The target was DNA polymerase III subunit chi from an unclassified Rhodobacter.

Target sequence: MGLIMFYQLSHSSTAQTARALLEKSRVAGWQVMVRGTDQPALEALDQALWHGPTDSFLPHGLDTQPHANLQSILLGSGAAPQEYEALMLIDGATFSTSEVARMKRMMILFDGQNEAVLNQARMQWKEVATLGQEAQFWSEASGSWALQQSRPAD

Starting nanobody, numbered sequentially along the chain: QVQLQESGGGLVQAGGSLRLSCAASGRTSSITIMGWFRQAPGKEREFVAAVYTDSGSTYNADSVKGRFTISRDNAKNTVSLQMNSLKPEDTAVYYCAAEAREAGRRGTENYWGQGTQVTVSS

Structure prediction before any mutation:
Amino acid sequence: MGLIMFYQLSHSSTAQTARALLEKSRVAGWQVMVRGTDQPALEALDQALWHGPTDSFLPHGLDTQPHANLQSILLGSGAAPQEYEALMLIDGATFSTSEVARMKRMMILFDGQNEAVLNQARMQWKEVATLGQEAQFWSEASGSWALQQSRPAD
Amino acid sequence: QVQLQESGGGLVQAGGSLRLSCAASGRTSSITIMGWFRQAPGKEREFVAAVYTDSGSTYNADSVKGRFTISRDNAKNTVSLQMNSLKPEDTAVYYCAAEAREAGRRGTENYWGQGTQVTVSS
Repeated sequence: MGLIMFYQLSHSSTAQTARALLEKSRVAGWQVMVRGTDQPALEALDQALWHGPTDSFLPHGLDTQPHANLQSILLGSGAAPQEYEALMLIDGATFSTSEVARMKRMMILFDGQNEAVLNQARMQWKEVATLGQEAQFWSEASGSWALQQSRPAD
Repeated sequence: QVQLQESGGGLVQAGGSLRLSCAASGRTSSITIMGWFRQAPGKEREFVAAVYTDSGSTYNADSVKGRFTISRDNAKNTVSLQMNSLKPEDTAVYYCAAEAREAGRRGTENYWGQGTQVTVSS
């Protein structure tokens, strides 16, 4: 029922883009699950969100640590707990049809320089269109973030 | 709403110690985590340490690991930062921060104190 946003990265790192989106999500009042596919990369993101150049307070934690159910921002590879209203997919992580129906916002971050990753993102775009979901495709390939395509909900 | 008040800053010689304190008031039962950030002149604000209110689990920045200890007094809704082996590069304004759940929602809001100056002389 919510908006699904695709972010094709070129210049920004996953951590930089995730931090900016997570700040906006916190202002919107959402608990966010960040789903990845590689535990070392999730651990690196955990550290980067504490020590990045931005000075915003973004409390977060890995789903393998204590307080997983209390986190505003949860990092992991598993299912998003029921209370989570937003899902951020990194490193090729996938979503389910039930998650598309439940989430107020989905954010799919992917490396635009990797052809296999770009093709997966294009397949995910087609899937969300088949489900009739409102979606936007953003890219920074031109030097700054620009909307490349949007579709309304069916 | 939550209000935060820092105290304990001041001037100290290198190698010395200070203890910062942050008192929370208002809707303190909704606080899930409290922490400290610092901002040195000409630099961006950086994370120092944080503690979860329910479990007491802590995180520390690498630059202060082994020297700074964050702790929370559950009964008084205060968080403290014990700073040992202070170096001139620890000179900064130290800010208390908290994340609290909003009433009737799962979302959260951040709260910041006004800051307390720590100056470490060589």

All structures and binding effects were computed and would need to be confirmed by experiment.

Our calculations indicated that methionine in place of Ala97 and glutamine in place of Asn110, both in the binder's CDR3, strongly disfavored complex formation. In the starting design, which served as the reference, both residues lay against target Phe57, and Asn110 also hydrogen-bonded to target Arg26. The variant could not be placed reliably on the target. Larger side chains may have crowded Phe57, although the two mutations were not separated.

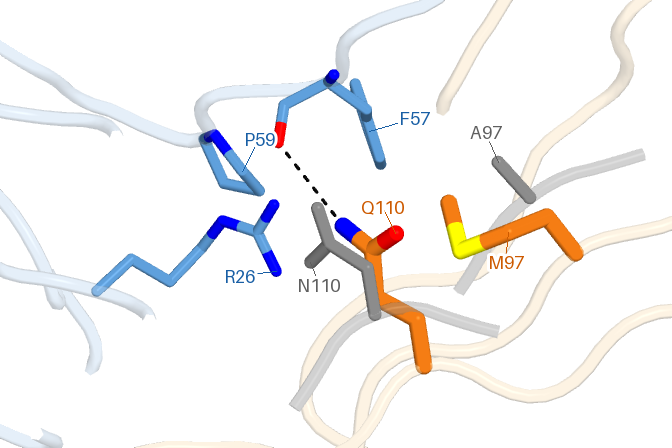
Methionine at binder position 97 and glutamine at 110 near target Arg26, Phe57 and Pro59, with old side chains gray, new ones orange and target residues blue. Dashes in these pictures mark polar contacts in a single prediction; only those that persist from model to model count as bonds in the text.

What glutamate in place of Ile33 did to predicted binding, relative to the reference, was reduce it sharply. This CDR1 isoleucine had rested on target Phe57 and Pro59, and the variant yielded no dependable binding geometry. A carboxylate is costly to strip of water, and these nonpolar neighbors probably offered nothing in return.

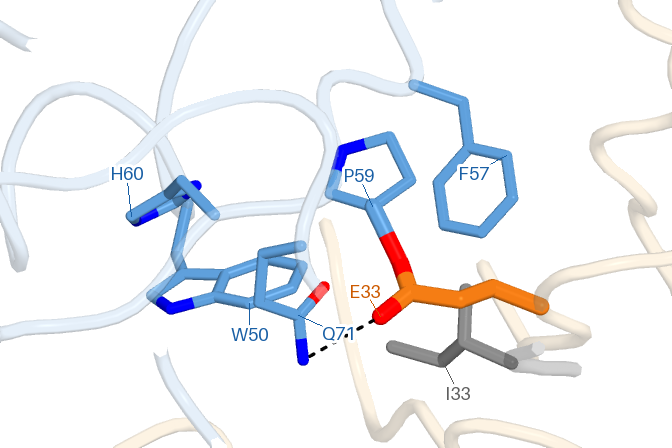
Glutamate at binder position 33, with target Trp50, Phe57 and Pro59.

For tyrosine in place of Arg106 with asparagine in place of Thr108, predicted binding was about flat. The original CDR3 residues had only grazed the target, Arg106 at Gly29 and Glu83, and Thr108 at Arg26 and Ser72. Tyr106 found no consistent partner, while Asn108 hydrogen-bonded to target Ser72. Binder Trp112 gained contact with target Ser56, and binder Ser55 lost contact with target His67. These changes may have offset one another, and the reference was retained.

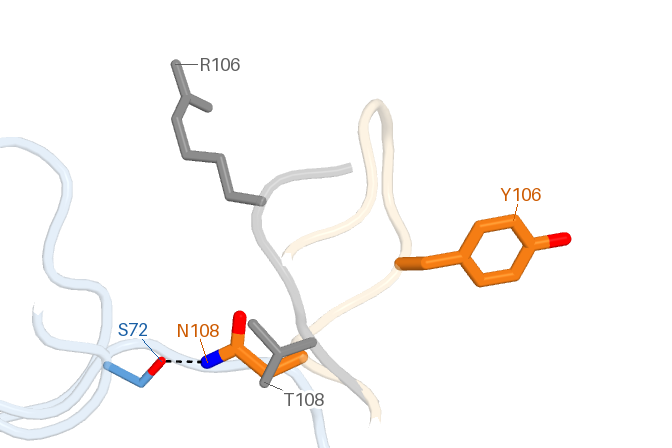
Tyrosine at binder position 106 and asparagine at 108 with target Ser72, the old binder superimposed on the new pose.

Valine in place of Ile33 was evaluated next, and the computed verdict was neutral. Valine kept the contacts with target Phe57 and Pro59, suggesting that a branched hydrocarbon one carbon smaller still suited this surface. Isoleucine was kept.

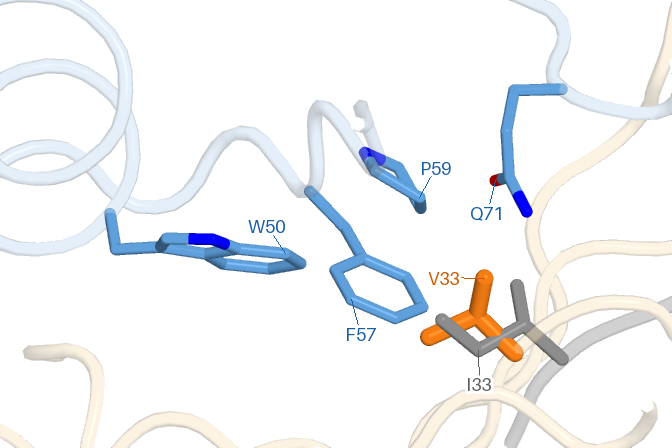
Valine at binder position 33, with target Trp50, Phe57 and Pro59.

Modelling indicated that tyrosine in place of Glu99 with methionine in place of Arg106 strongly disfavored the complex. Glu99, in CDR3, had lain against target Phe57 and Pro59 and hydrogen-bonded to target Ser72, whereas Arg106 had been peripheral. No convincing pose emerged. Exchanging a well-engaged acid for a bulky ring was a plausible cause, but a contribution from Met106 could not be excluded.

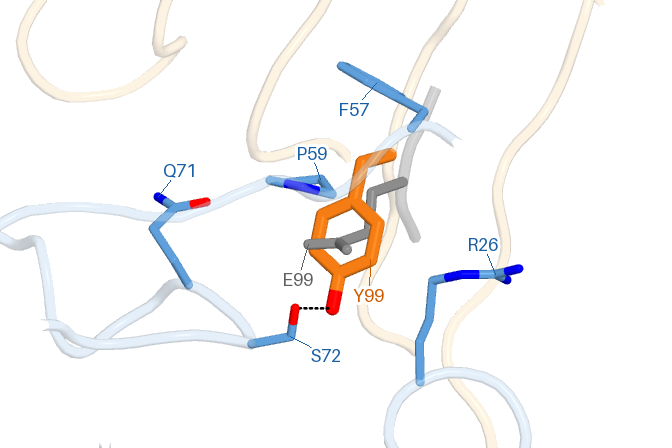
Tyrosine at binder position 99, with target Arg26, Phe57, Pro59 and Ser72.

The effect of glutamate in place of Tyr52 and phenylalanine in place of Tyr59, both in CDR2, was to reduce predicted binding greatly. Tyr52 had contacted target His67 and Gln71, hydrogen-bonding to Gln71 and the His60 backbone, while Tyr59 had leaned on target Trp50. The variant's position on the target was uncertain. Replacing a broad ring with a charge at 52 was the more drastic chemical change, though neither mutation was isolated.

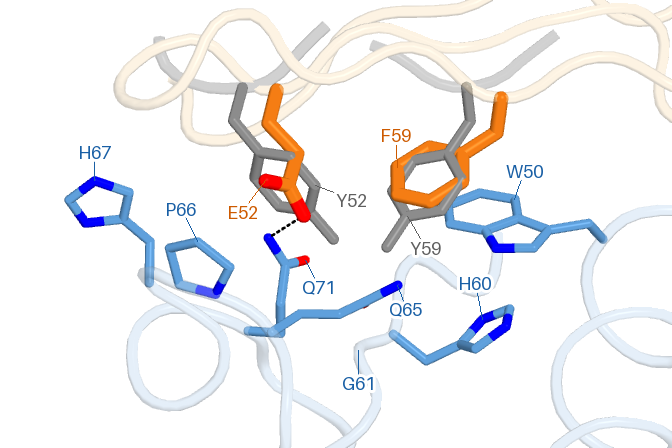
Glutamate at binder position 52 and phenylalanine at 59, with target Trp50, His60, His67 and Gln71.

With glutamate in place of Gly107, the prediction was that binding went down. This CDR3 glycine had formed a main-chain hydrogen bond with target Gly29, and the variant gave no trustworthy pose. Such a close approach may have required glycine's flexibility or its lack of a side chain.

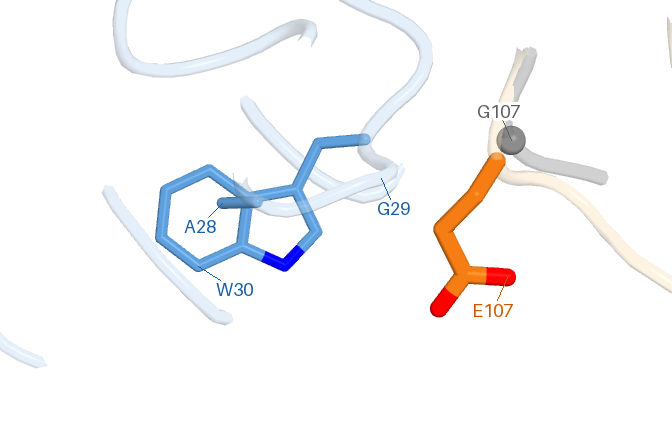
Glutamate at binder position 107 with target Ala28, Gly29 and Trp30, the variant superimposed on the earlier design's pose.

Leucine in place of Glu99 was assessed with glutamine in place of Thr108, and the computed verdict was a large loss. No reliable complex was obtained. Leucine could in principle have covered target Phe57 and Pro59, but could not reproduce the glutamate's hydrogen bond to Ser72. Since Thr108 had made only marginal contact, the missing acid was the likelier, though unproven, explanation.

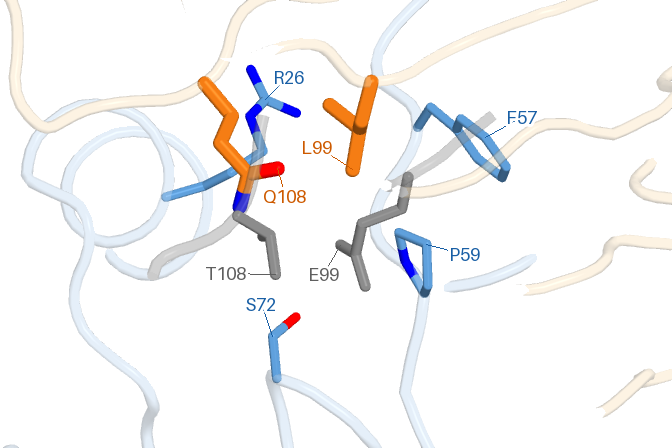
Leucine at binder position 99 and glutamine at 108, with target Arg26, Phe57, Pro59 and Ser72.

Our calculations indicated that arginine in place of Glu99 with serine in place of Thr108 strongly disfavored complex formation. Again, the binder could not be positioned with confidence. Arginine would have brought a long, positive side chain near target Arg26, inviting repulsion, although the accompanying serine prevented firm attribution.

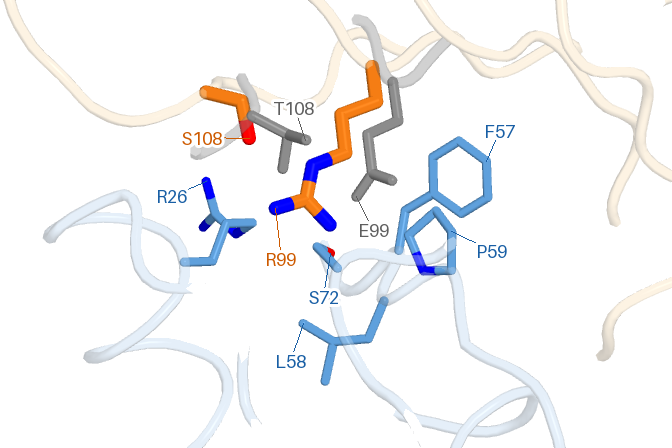
Arginine at binder position 99 and serine at 108, with target Arg26, Phe57, Pro59 and Ser72.

What aspartate in place of Glu99 did to predicted binding was improve it greatly. Asp99 kept the contacts with target Phe57 and Pro59 but exchanged the Ser72 hydrogen bond for a salt bridge with target Arg26. Binder Arg106 gained a hydrogen bond to the target Gly29 backbone, and framework Arg45 traded packing on target Asp55 for packing and a backbone hydrogen bond at Thr54. The shorter acid apparently placed its charge better for Arg26, consistent with the poor results of variants lacking an acid here. This variant became the reference.

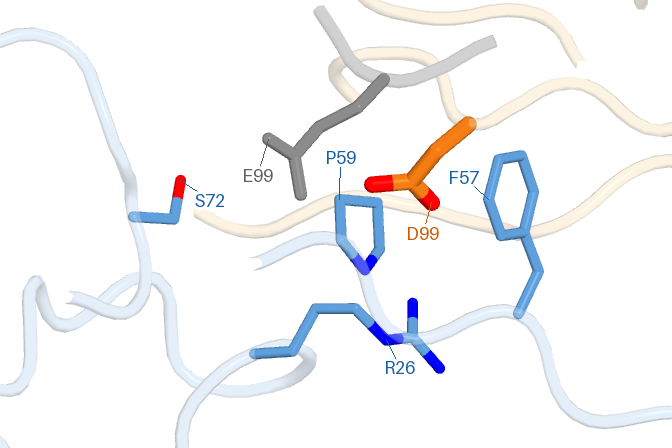
Aspartate at binder position 99, with target Arg26, Phe57, Pro59 and Ser72.

For phenylalanine in place of Tyr52 with threonine in place of Ser57, predicted binding was up. Tyr52 had touched and hydrogen-bonded to target Gln71. Phe52 gave up that bond but lay against target Trp50 and Pro59 as well as Gln71, while binder Ile33 gained contact with Trp50 and binder Ala50 with Phe57. Position 57 of the binder only brushed target Pro66 and His67 with either side chain. The contacts suggested closer nonpolar packing around the ring, though this variant alone could not apportion credit. Both mutations entered the reference.

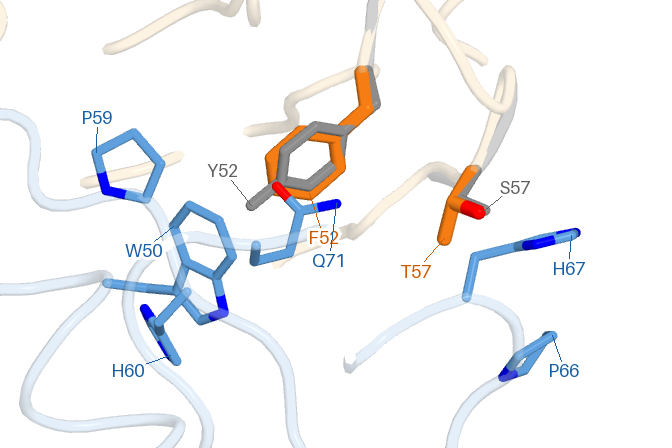
Phenylalanine at binder position 52 and threonine at 57, with target Trp50, Pro59, His67 and Gln71.

Tyrosine in place of Glu109 was then evaluated, and the computed verdict was a large loss. This CDR3 glutamate had only skimmed target Arg26. Tyrosine contacted target Val27 and Gly29 and hydrogen-bonded to the Val27 backbone, but binder Arg106 lost its packing and hydrogen bond at Gly29, while also leaving the like charge of target Lys104. The new contacts evidently did not compensate, perhaps because the acid had complemented Arg26 or supported the loop's shape.

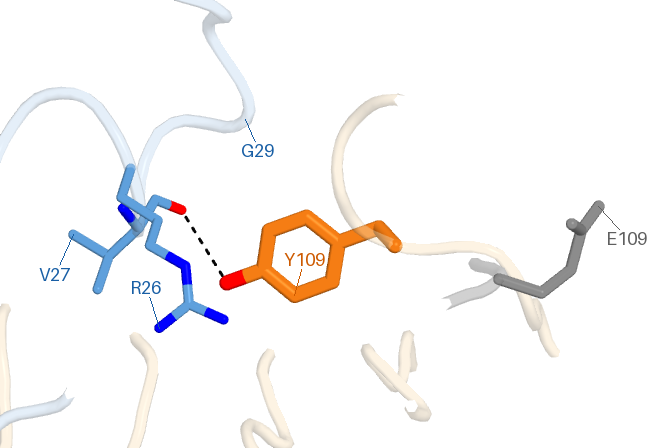
Tyrosine at binder position 109 with target Arg26, Val27 and Gly29, the old binder superimposed on the new pose.

The calculations indicated that serine in place of Met34, in CDR1, strongly disfavored the complex. Both side chains made only slight contact with target Phe57, yet contacts disappeared elsewhere: binder Arg45 with target Thr54, binder Phe52 with target Pro59, and the main-chain hydrogen bond between binder Thr108 and target Arg26. This methionine usually points into a nanobody's core, so a small polar replacement may have loosened the support beneath the loops.

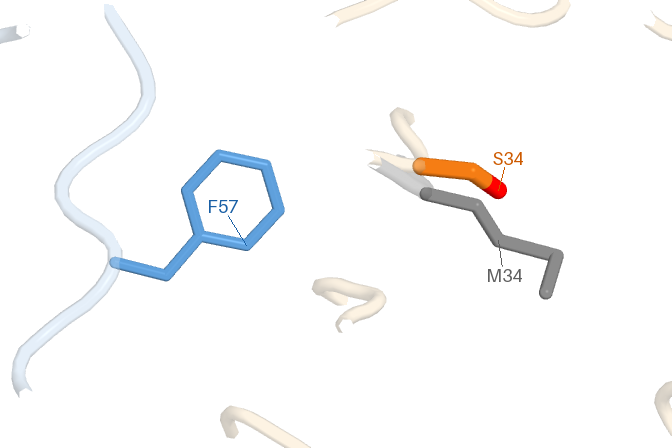
Serine at binder position 34, with target Phe57.

The effect of phenylalanine in place of Tyr59 with valine in place of Asn110 was to reduce predicted binding markedly. The new residues kept their packing, Phe59 on target Trp50 and Gln65, and Val110 on target Phe57. However, the hydrogen bonds from Tyr59 to Gln65 and from Asn110 to the Phe57 backbone were gone. Binder Asp54 gained contacts with target His67 and Leu70, while binder Phe52 left Pro59 and Arg106 lost its Gly29 bond. Packing alone seemed insufficient at one or both mutated sites.

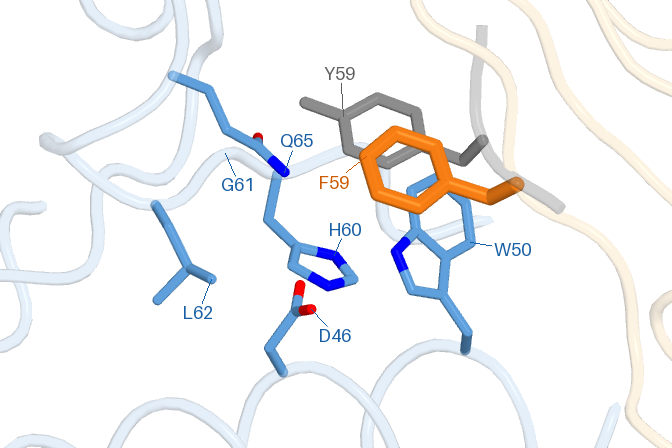
Phenylalanine at binder position 59, with target Trp50, His60 and Gln65.

With glycine in place of Glu109, predicted binding was far down. Glycine made no persistent contact, binder Ala50 moved from target Phe57 to Trp50, and the contacts of binder Phe52 with Pro59 and Arg106 with the Gly29 backbone were lost. The glutamate's slight contact with Arg26 did not explain so large an effect. Because removing and enlarging the side chain both fared poorly, its charge or a role in shaping CDR3 probably mattered.

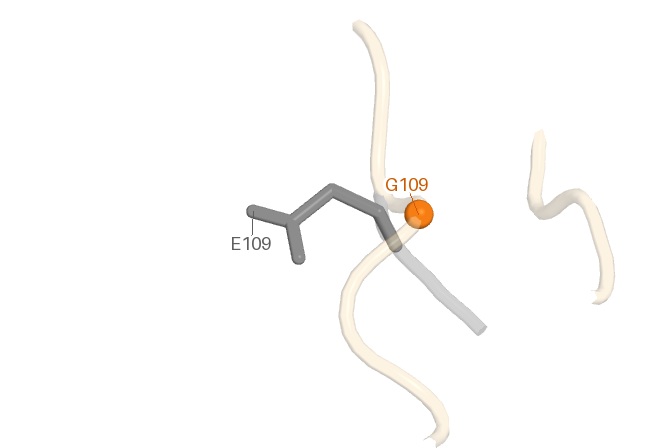
Glycine at binder position 109, with the old binder superimposed on the new pose and no target residue close enough to be drawn.

Tyrosine in place of Phe52 was assessed with proline in place of Glu102, and the computed verdict was a large loss. Tyr52 regained its hydrogen bond to target Gln71, which binder Tyr59 also engaged, but no longer reached target Trp50 or Pro59. Binder Ile33 lost contact with Trp50, and framework Phe47 with target His51. Neither residue at 102 consistently touched the target, so any effect of proline was presumably through CDR3 conformation.

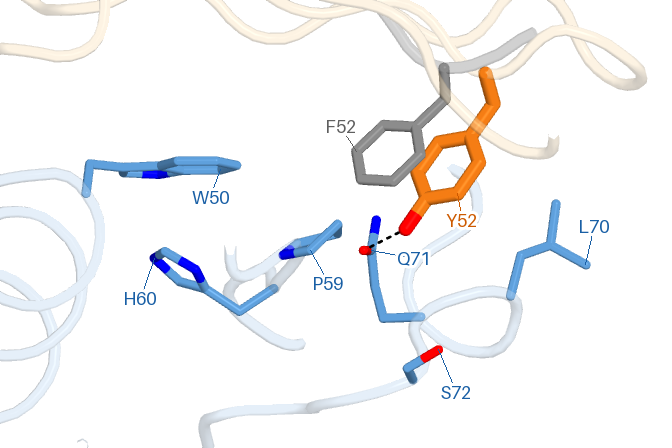
Tyrosine at binder position 52, with target Trp50, Pro59 and Gln71.

Our calculations indicated that tyrosine in place of Phe52, on its own, disfavored complex formation. The ring again gained the Gln71 hydrogen bond at the expense of target Trp50 and Pro59, and binder Ile33 and Phe47 lost the same contacts. This isolated an advantage for phenylalanine, apparently because nonpolar packing was worth more here than the hydroxyl's bond. The milder decline suggested that Pro102 had added to the preceding loss.

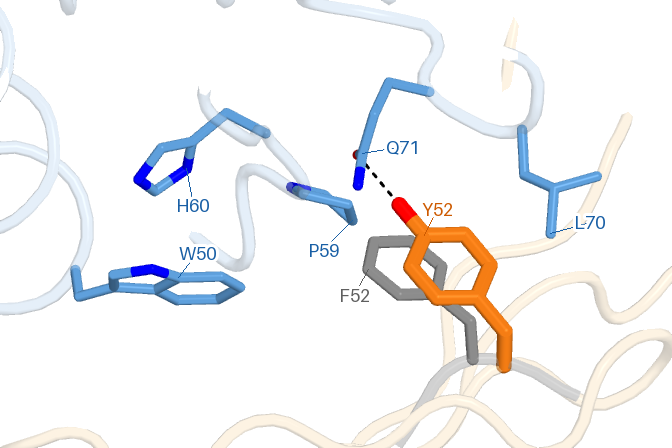
Tyrosine alone at binder position 52, with target Trp50, Pro59, His60 and Gln71.

What leucine in place of Tyr59 did to predicted binding was reduce it. Leucine still touched target Trp50 but lost both the packing and the hydrogen bond with target Gln65, and binder Arg45, Ala50 and Phe52 each lost a contact. Tyrosine's reach and hydroxyl appeared useful here, in keeping with the earlier Phe59 variants.

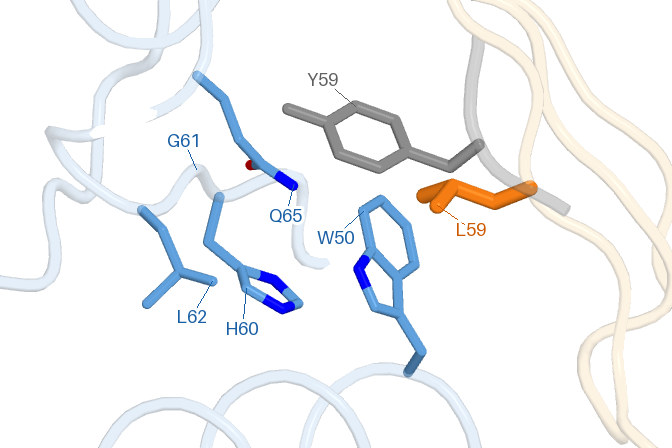
Leucine at binder position 59, with target Trp50, His60 and Gln65.

The best design overall carried Phe52, Thr57 and Asp99. It was predicted to bind far better than the starting nanobody, with moderate confidence in the modelled interface.

Final sequence: QVQLQESGGGLVQAGGSLRLSCAASGRTSSITIMGWFRQAPGKEREFVAAVFTDSGTTYNADSVKGRFTISRDNAKNTVSLQMNSLKPEDTAVYYCAADAREAGRRGTENYWGQGTQVTVSS

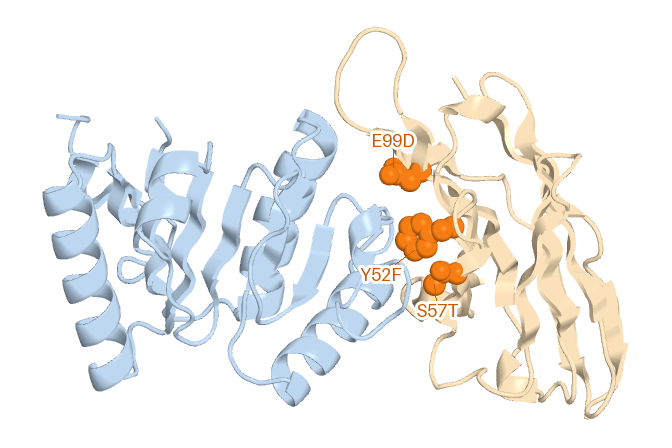
The final complex, with the target pale blue, the binder pale orange and side chains that differ from the start as orange spheres.

Overall, the predictions favored a binder that covered target Trp50, Phe57 and Pro59 with largely nonpolar side chains. Binder Ile33, Phe37, Phe47, Ala50, Phe52 and Ala97 supplied this surface, with Trp112 also against Phe57. Position 33 suited a branched hydrocarbon, and position 52 suited phenylalanine better than tyrosine. Polar contacts bordered this patch, notably a short acid at 99 paired with target Arg26, a tyrosine at 59 spanning Trp50 and Gln65, and Asn110 bonded to the Phe57 backbone. Binder Arg106 and Thr108 added contacts at target Gly29, Glu85 and Arg26, although their importance was not isolated.

The predictions argued against glutamate at 33 or 107 and leucine at 59. Less certainly, because the mutations came in pairs, they argued against removing the acid at 99, introducing one at 52, or enlarging the side chains at 97 and 110. They also favored keeping Met34 and Glu109, which hardly touched the target yet tolerated none of the replacements tried.